Substitutions in an antibody Fv against an XRE family transcriptional regulator from Bacilli

Target sequence: MYSKEYSHAAIIAQNIKKYLSENKMLQKELAERVGIAPSTMTDYLKLRSRPSHGVIQKMADVFGVAKSDIDTTYKIEETQSLETMIDSASLFEEVKIDEEDRVAIKDLIRVYFLNKHQ

Starting Fv, with heavy and light chains each numbered sequentially: VH: QVQLLQSGAELVRPGASVTLSCKASGYTFTSSKIHWVKQTPVRGLDWIGAFNIKDGFMASNQKVKGRAILTADKSSSTAYMELRSLTSEDSAVYYCTRSESDADFEVWGTGTTVTVSS VL: DVLMTQTPLSLPVSLGGQASISCRSSQSVLDLDGDDDLEWYLQKPGQSPKLLIYKASNRFSGVPDRFSGSGSGTDFTLKISRVETEDLGVYYCFQDEHPPATFGGGTKLEIK

Computed backbone of the complex, before any changes:
């Protein structure tokens, strides 16, 4: 429980601090623009709470970045998608992968998971 | 008058679990954060973790290695810390504290002495 | 983790005298609003700790003005003028700018 939820909150807080520094913006200024109390912002930065998806979106809008730039676990989850990895792959063991290969590989993976399910 | 009343002393065996309680009165419990602090003669004060009553977020010190589970019961205005897999190094006085404003530990509980003996 | 180093470990003082306690952090505790996230606590014998100073220099409600905090960044001082018997106990500094929150090792204030 600790490592997953705490690590997630730490990633978000770290990125908030990064963008505050890059934009030369005060913590309390971001709180005002997002419409949260300064104490709530402090809670996010001190890992006493984790911002909701809606609050992260508002912060992203203020910084002019994507929500996934603040909560980078979205990027990790996206890059961990097997289909996404296959779609972006160009080589396997030094062999070029074309679109026909991607389709065939996806079909093999589908068969594997179908047989795993009973 | 804001008060945090803690449960009485605990004598437990190594490997057991203990649950400490912290009953709040005199303020709005559901909007607060409750911290837990360990005190020993050798190490002094050590922050264990925090529980945000409003959103259920739990933070804990990596040094406790996931053995501390922090919860609260809103209906009884009581916070809890369950500490699992006790060793003699867990023998200490444990405080609950409340944060609300600019300071972290504005109100301290009465403390609970835990003695782990073989 | 941020290491908080207090000196001295024990501080004998005469009643009515002055005391000065040092706290040094291994990293700056200055936040992005320009506030030092540094607090001082007193634990009197047989009691729970009590807050004295927050944000390095702000006295908490009910704390006498003979307590003063100063410093910024990594070096902080708590000064106590006209020491009284009720000031005796262990003083802890504390930071919460860098998780996990950490305390200093404590300074015991005692009568000569």
């Amino acid at each position: 429980m600790y490592s997953k939820e705490y690590s997630h909150a730490a990633i978000i807080a770290q990125n908030i601090k990064k963008y505050l520094s890059e934009n030369k913006m005060l913590q309390k200024e971001l709180a005002e623009r997002v419409g949260i109390a300064p104490s709530t912002m402090t809670d996010y930065l001190k890992l006493r709470s984790r911002p909701s998806h809606g609050v992260i979106q508002k912060m992203a809008d203020v910084f002019g970045v994507a929500k996934s730039d603040i909560d980078t676990t979205y990027k990790i989850e996206e890059t961990q998608s097997l289909e996404t990895m296959i779609d972006s792959a160009s080589l396997f063991e030094e062999v070029k992968i074309d679109e026909e290969d991607r389709v065939a590989i996806k079909d093999l993976i589908r068969v594997y998971f179908l047989n795993k399910h009973q | 008058q804001v008060q945090l009343l803690q449960s009485g002393a605990e004598l437990v065996r190594p490997g057991a679990s203990v649950t400490l309680s912290c009953k709040a009165s005199g303020y709005t419990f559901t909007s607060s954060k409750i911290h837990w602090v360990k005190q020993t003669p050798v190490r002094g004060l050590d922050w264990i973790g925090a529980f945000n009553i409003k959103d259920g977020f739990m933070a804990s010190n990596q040094k406790v290695k996931g053995r501390a589970i922090l919860t609260a019961d809103k209906s009884s205005s009581t916070a809890y810390m369950e500490l699992r897999s006790l060793t003699s190094e867990d023998s200490a006085v444990y405080y609950c504290t409340r944060s609300e404003s600019d300071a972290d530990f504005e109100v301290w509980g009465t403390g609970t002495t835990v003695t782990v003996s073989s | 983790d941020v290491l908080m180093t207090q000196t001295p470990l024990s501080l004998p003082v005469s009643l009515g005298g002055q005391a000065s306690i040092s706290c040094r952090s291994s990293q700056s505790v200055l936040d992005l609003d320009g506030d030092d996230d540094l607090e001082w606590y007193l634990q009197k014998p047989g009691q729970s700790p009590k807050l004295l100073i927050y944000k390095a220099s702000n006295r908490f409600s009910g704390v006498p003005d003979r307590f003063s905090g100063s410093g910024s960044g990594t070096d902080f001082t708590l000064k106590i003028s006209r020491v009284e018997t009720e000031d005796l106990g262990v003083y802890y500094c504390f930071q919460d700018e860098h998780p996990p929150a950490t305390f200093g090792g404590g300074t015991k204030l005692e009568i000569k």

The structures were computed rather than measured, so every effect on binding should be read as a prediction.

1. Changing heavy serine 99 to threonine, in CDR-H3, left predicted binding about the same. Serine had made no steady contact, and threonine only grazed target Arg48, while heavy His35 lost its packing against that arginine. The starting Fv remained the working design.

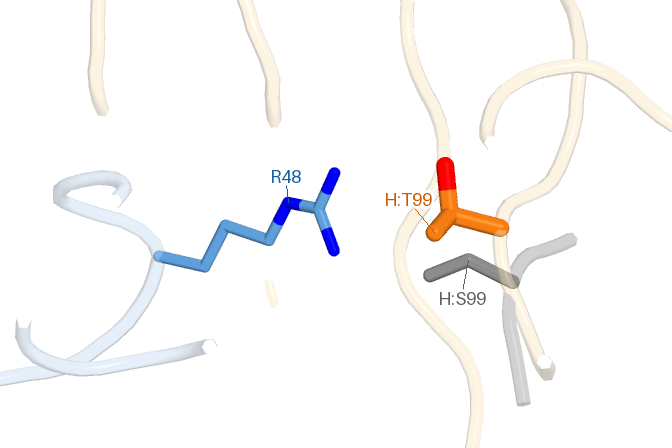
Heavy serine 99 to threonine beside target Arg48, with the old side chain gray, the new one orange and target residues blue. Throughout, dashed lines are the polar contacts of just the one model drawn; some don't hold up in repeat predictions, and the text doesn't count them.

2. Heavy phenylalanine 57 to aspartate, in CDR-H2, was predicted to weaken binding severely. The ring had packed against target Ala9 and the loop from Leu47 to Arg50. The variant could not be placed reliably on the target, but a small carboxylate probably could not cover that broad surface, even with arginines nearby. Phenylalanine was retained.

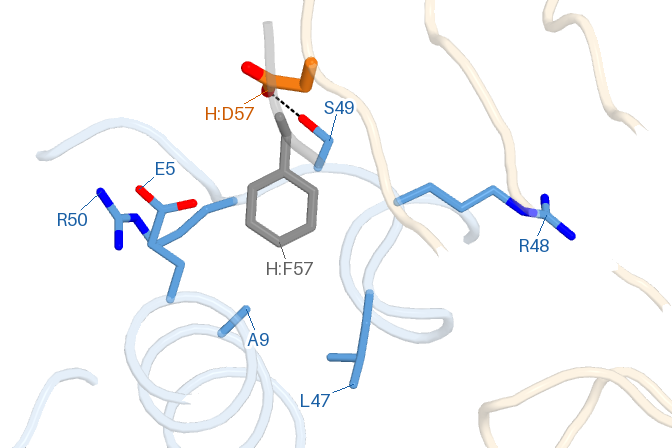
Heavy phenylalanine 57 to aspartate, with target Glu5, Ala9 and Leu47 to Arg50.

3. With heavy lysine 33 to isoleucine and light aspartate 36 to asparagine, the modelled interface improved. In CDR-H1, isoleucine gave up the lysine's salt bridge to target Asp43 but still packed against target Arg48, perhaps benefiting from the removal of a positive charge beside that arginine. Light position 36, in CDR-L1, had no steady contact before or after. Neither substitution could be credited alone, and both entered the working design.

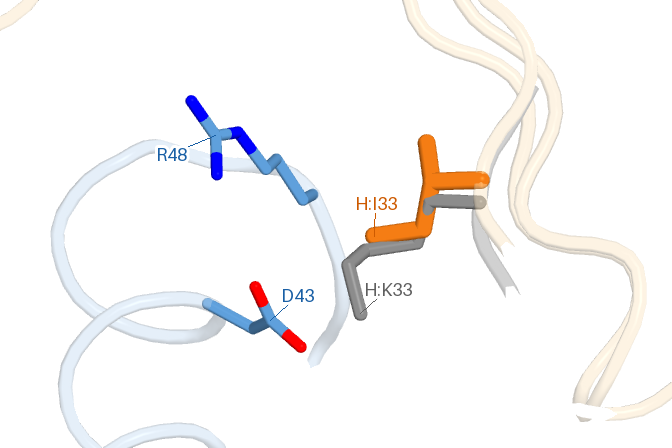
Heavy lysine 33 to isoleucine, with target Asp43 and Arg48.

4. Light aspartate 96 to leucine, in CDR-L3, was expected to reduce affinity. Leucine still packed against target Lys46 but could not form the salt bridge to target Arg48, which also lost its contact with heavy His35. A new salt bridge from light Glu97 to target Lys17 apparently did not compensate, and aspartate stayed.

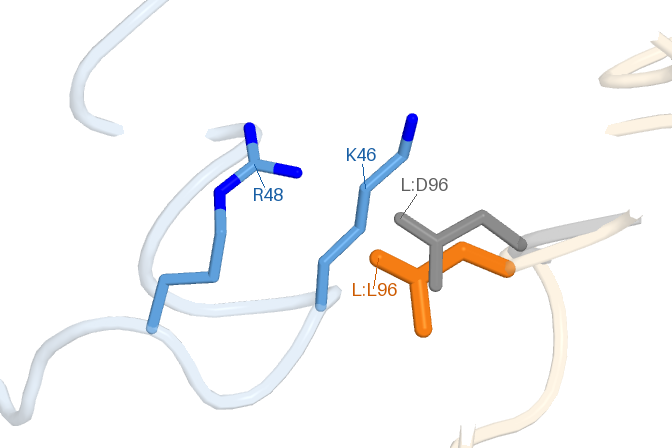
Light aspartate 96 to leucine, with target Lys46 and Arg48.

5. Combining heavy phenylalanine 57 to tyrosine with light proline 99 to tryptophan made the modelled interface deteriorate sharply. Tyrosine lost the phenylalanine's contacts with target Tyr6 and Ser49. Tryptophan, in CDR-L3, packed against and hydrogen-bonded to Tyr6 and kept target Leu47, but left target Lys46. The salt bridge from heavy Asp104 to Lys46 and the backbone hydrogen bond from light Leu32 to target Gln27 also disappeared. The added bulk may have shifted the fit, though blame could not be assigned to either substitution. Both were dropped.

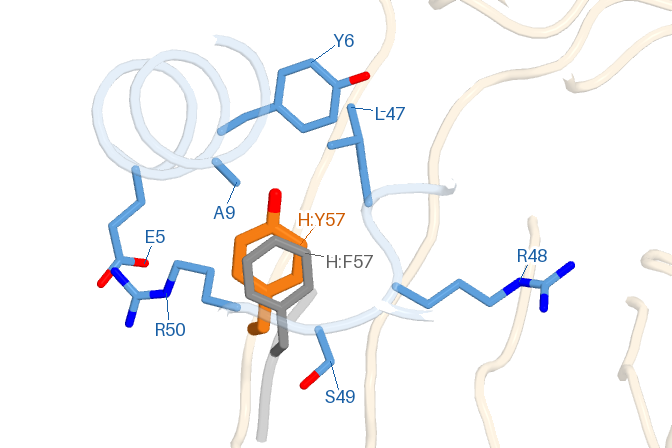
Heavy phenylalanine 57 to tyrosine, with target Glu5, Tyr6, Ala9 and Leu47 to Arg50.

6. Light leucine 32 to phenylalanine, in CDR-L1, was predicted to strengthen binding. It preserved packing against target Lys17, Leu20 and Gln27, along with the backbone hydrogen bond to Gln27, and extended to target Ser21. Neighbouring light Asp31 also came to rest against Gln27. The larger ring seemed to cover this helical surface more fully, and it joined the working design.

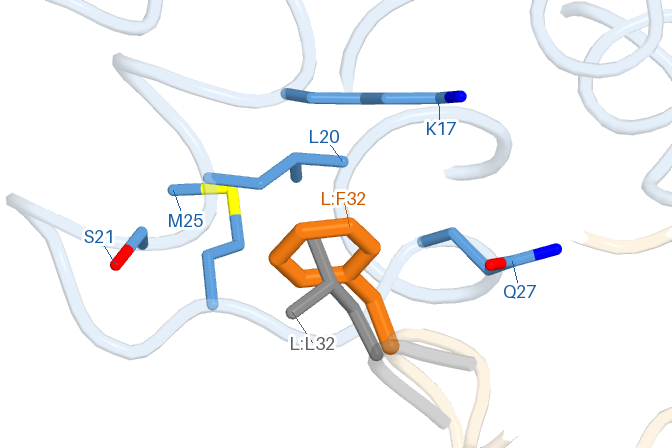
Light leucine 32 to phenylalanine, with target Lys17, Leu20, Ser21, Met25 and Gln27.

7. For heavy phenylalanine 57 to glutamine together with light glutamate 97 to aspartate, the predicted effect was strongly negative. No dependable model of the complex emerged. The phenylalanine had spanned target Glu5, Tyr6, Ala9 and the Leu47 to Arg50 loop, whereas the CDR-L3 glutamate had only brushed target Lys17. Losing the ring was the likelier cause, although the pairing left this unproven. Neither was kept.

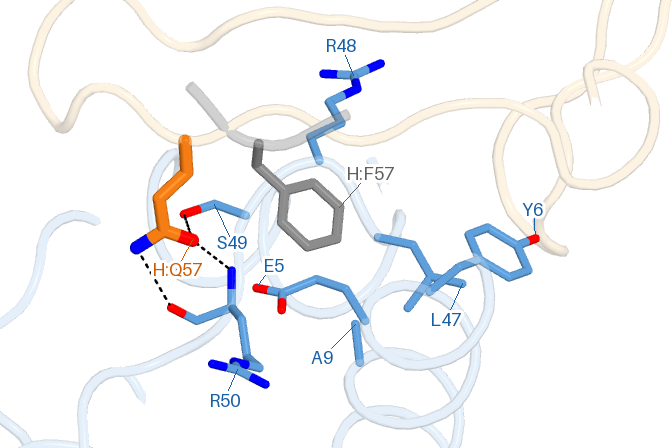
Heavy phenylalanine 57 to glutamine, with target Glu5, Tyr6, Ala9 and Leu47 to Arg50.

8. The variant carrying heavy phenylalanine 57 to glycine was predicted to bind far worse. Glycine removed the side chain that had lain between the target's N-terminal helix and its Arg48 loop, and the binding position became uncertain. As glycine added neither charge nor bulk, the lost packing was a plausible explanation. The working design stood.

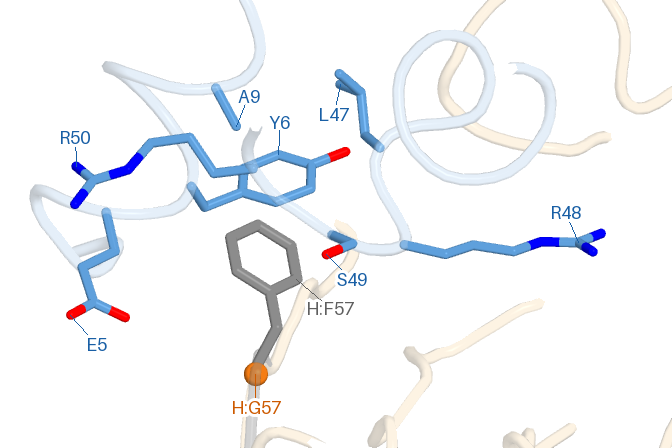
Heavy phenylalanine 57 to glycine, laid onto the earlier design's pose, with target Glu5, Tyr6, Ala9 and Leu47 to Arg50.

9. Light glutamate 97 to tryptophan was expected to enhance affinity. Where glutamate had scarcely reached target Lys17, tryptophan packed against Lys17, Leu45 and Lys46 and made a backbone hydrogen bond with Lys17. Lysines have long hydrocarbon stems, which probably suited a broad aromatic ring better than a loosely placed acid. Tryptophan was carried into the working design.

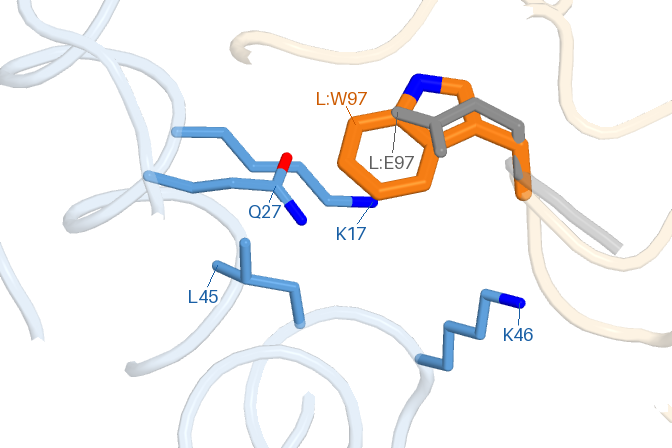
Light glutamate 97 to tryptophan, with target Lys17, Gln27, Leu45 and Lys46.

10. The predicted effect of light aspartate 31 to glutamate was negative. Aspartate had simply packed against target Gln27, while the longer glutamate hydrogen-bonded to it and formed a salt bridge with target Lys46. However, Lys46 lost its salt bridge to heavy Asp104 and its packing with light Pro99. The glutamate may have drawn the lysine away from better partners, and it was not adopted.

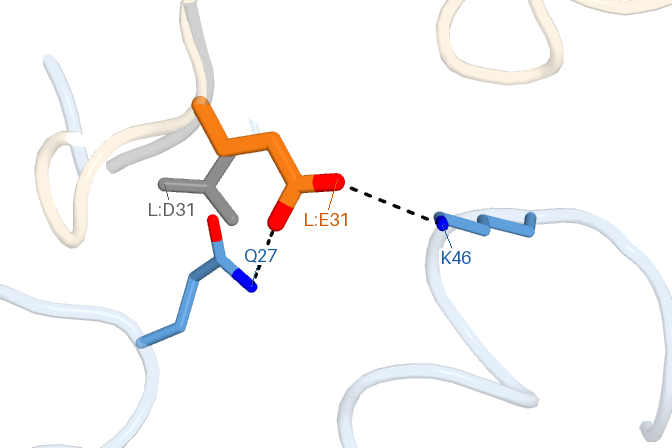
Light aspartate 31 to glutamate, with target Gln27 and Lys46.

11. Light proline 99 to methionine made little difference to predicted affinity. Methionine kept the contact with target Leu47 but lost that with target Lys46, which gained packing and a salt bridge with light Asp96. These changes may have offset each other, and proline remained.

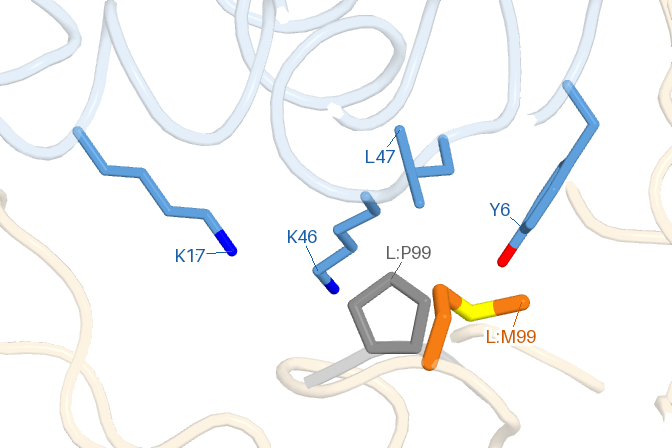
Light proline 99 to methionine, with target Tyr6, Lys17, Lys46 and Leu47.

12. After light aspartate 37 to glutamate, in CDR-L1, the modelled interface was about as good as before. Both acids formed a salt bridge with target Lys46, and the extra packing from glutamate brought no clear benefit. Either length seemed acceptable, and the working design kept aspartate.

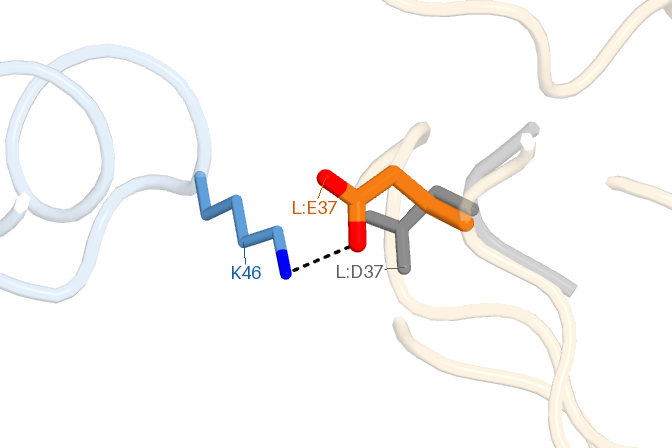
Light aspartate 37 to glutamate, with target Lys46.

13. Heavy asparagine 52 to aspartate and heavy phenylalanine 57 to isoleucine were together predicted to weaken binding greatly. In CDR-H2, position 52 exchanged a hydrogen bond to the backbone of target Arg48 for one to target Ser49. Isoleucine touched only target Arg50, leaving the rest of the ring's former surface. This suggested that hydrophobicity alone was insufficient, though the aspartate may have contributed. Both were discarded.

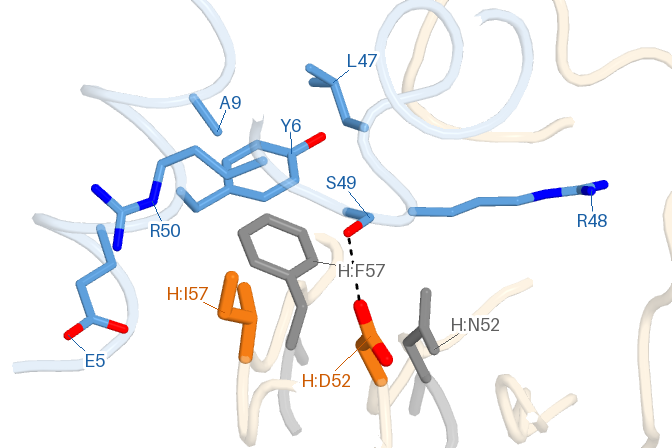
Heavy asparagine 52 to aspartate and phenylalanine 57 to isoleucine, with target Glu5, Tyr6, Ala9 and Leu47 to Arg50.

14. Light aspartate 31 to asparagine had an essentially neutral predicted effect. The similarly sized amide packed against target Gln27 as aspartate had. Set beside the glutamate result, this suggested that length mattered more than charge here. The working design was unchanged.

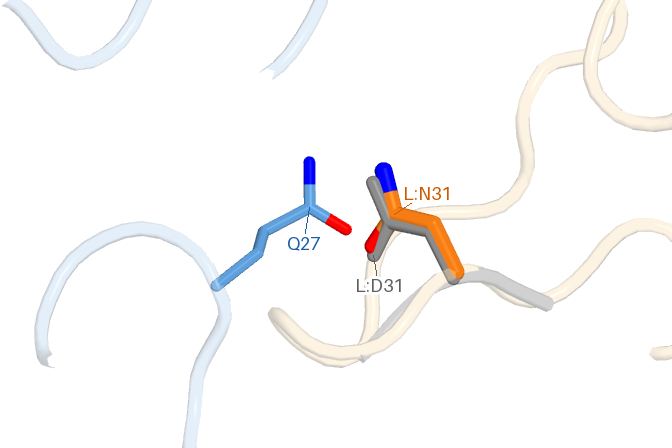
Light aspartate 31 to asparagine, with target Gln27.

The best design was the one from trial 9, carrying heavy Ile33 and light Phe32, Asn36 and Trp97. Its interface was modelled with confidence, and it was predicted to bind far better than the starting Fv.

Final sequence: VH: QVQLLQSGAELVRPGASVTLSCKASGYTFTSSIIHWVKQTPVRGLDWIGAFNIKDGFMASNQKVKGRAILTADKSSSTAYMELRSLTSEDSAVYYCTRSESDADFEVWGTGTTVTVSS VL: DVLMTQTPLSLPVSLGGQASISCRSSQSVLDFDGDNDLEWYLQKPGQSPKLLIYKASNRFSGVPDRFSGSGSGTDFTLKISRVETEDLGVYYCFQDWHPPATFGGGTKLEIK

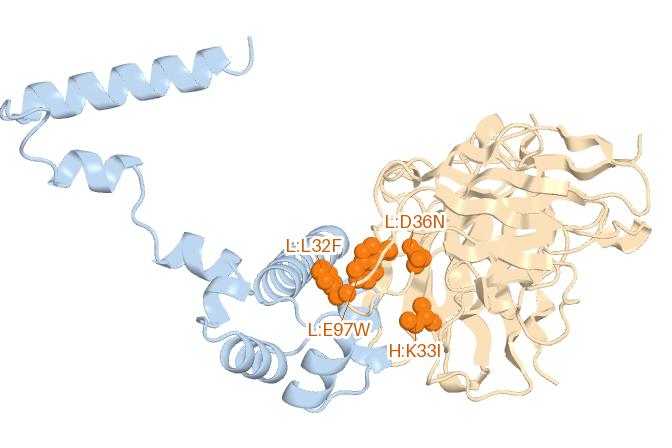
The whole final complex, with the target pale blue, the binder pale orange and side chains that differ from the start as orange spheres.

Overall, the predictions favored aromatic rings at three sites: heavy Phe57 between the target's N-terminal helix and its Leu47 to Arg50 loop, light Phe32 against target Lys17, Leu20, Ser21 and Gln27, and light Trp97 against target Lys17, Leu45 and Lys46. They also favored acids around target Lys46 and Arg48, supplied by heavy Asp104, light Asp96 and either aspartate or glutamate at light 37. Heavy Ile33 packed against Arg48, while heavy Asn52 and Asp55 hydrogen-bonded to the same target loop, and light Asp33 to the backbone of target Gln27 and Lys28. A short polar side chain suited light 31, and proline or methionine suited light 99. The predictions argued against replacing heavy Phe57, since every variant lacking it fared far worse, against trading the charge at light 96 for a hydrophobic side chain, and against lengthening light 31 so that it competed for target Lys46.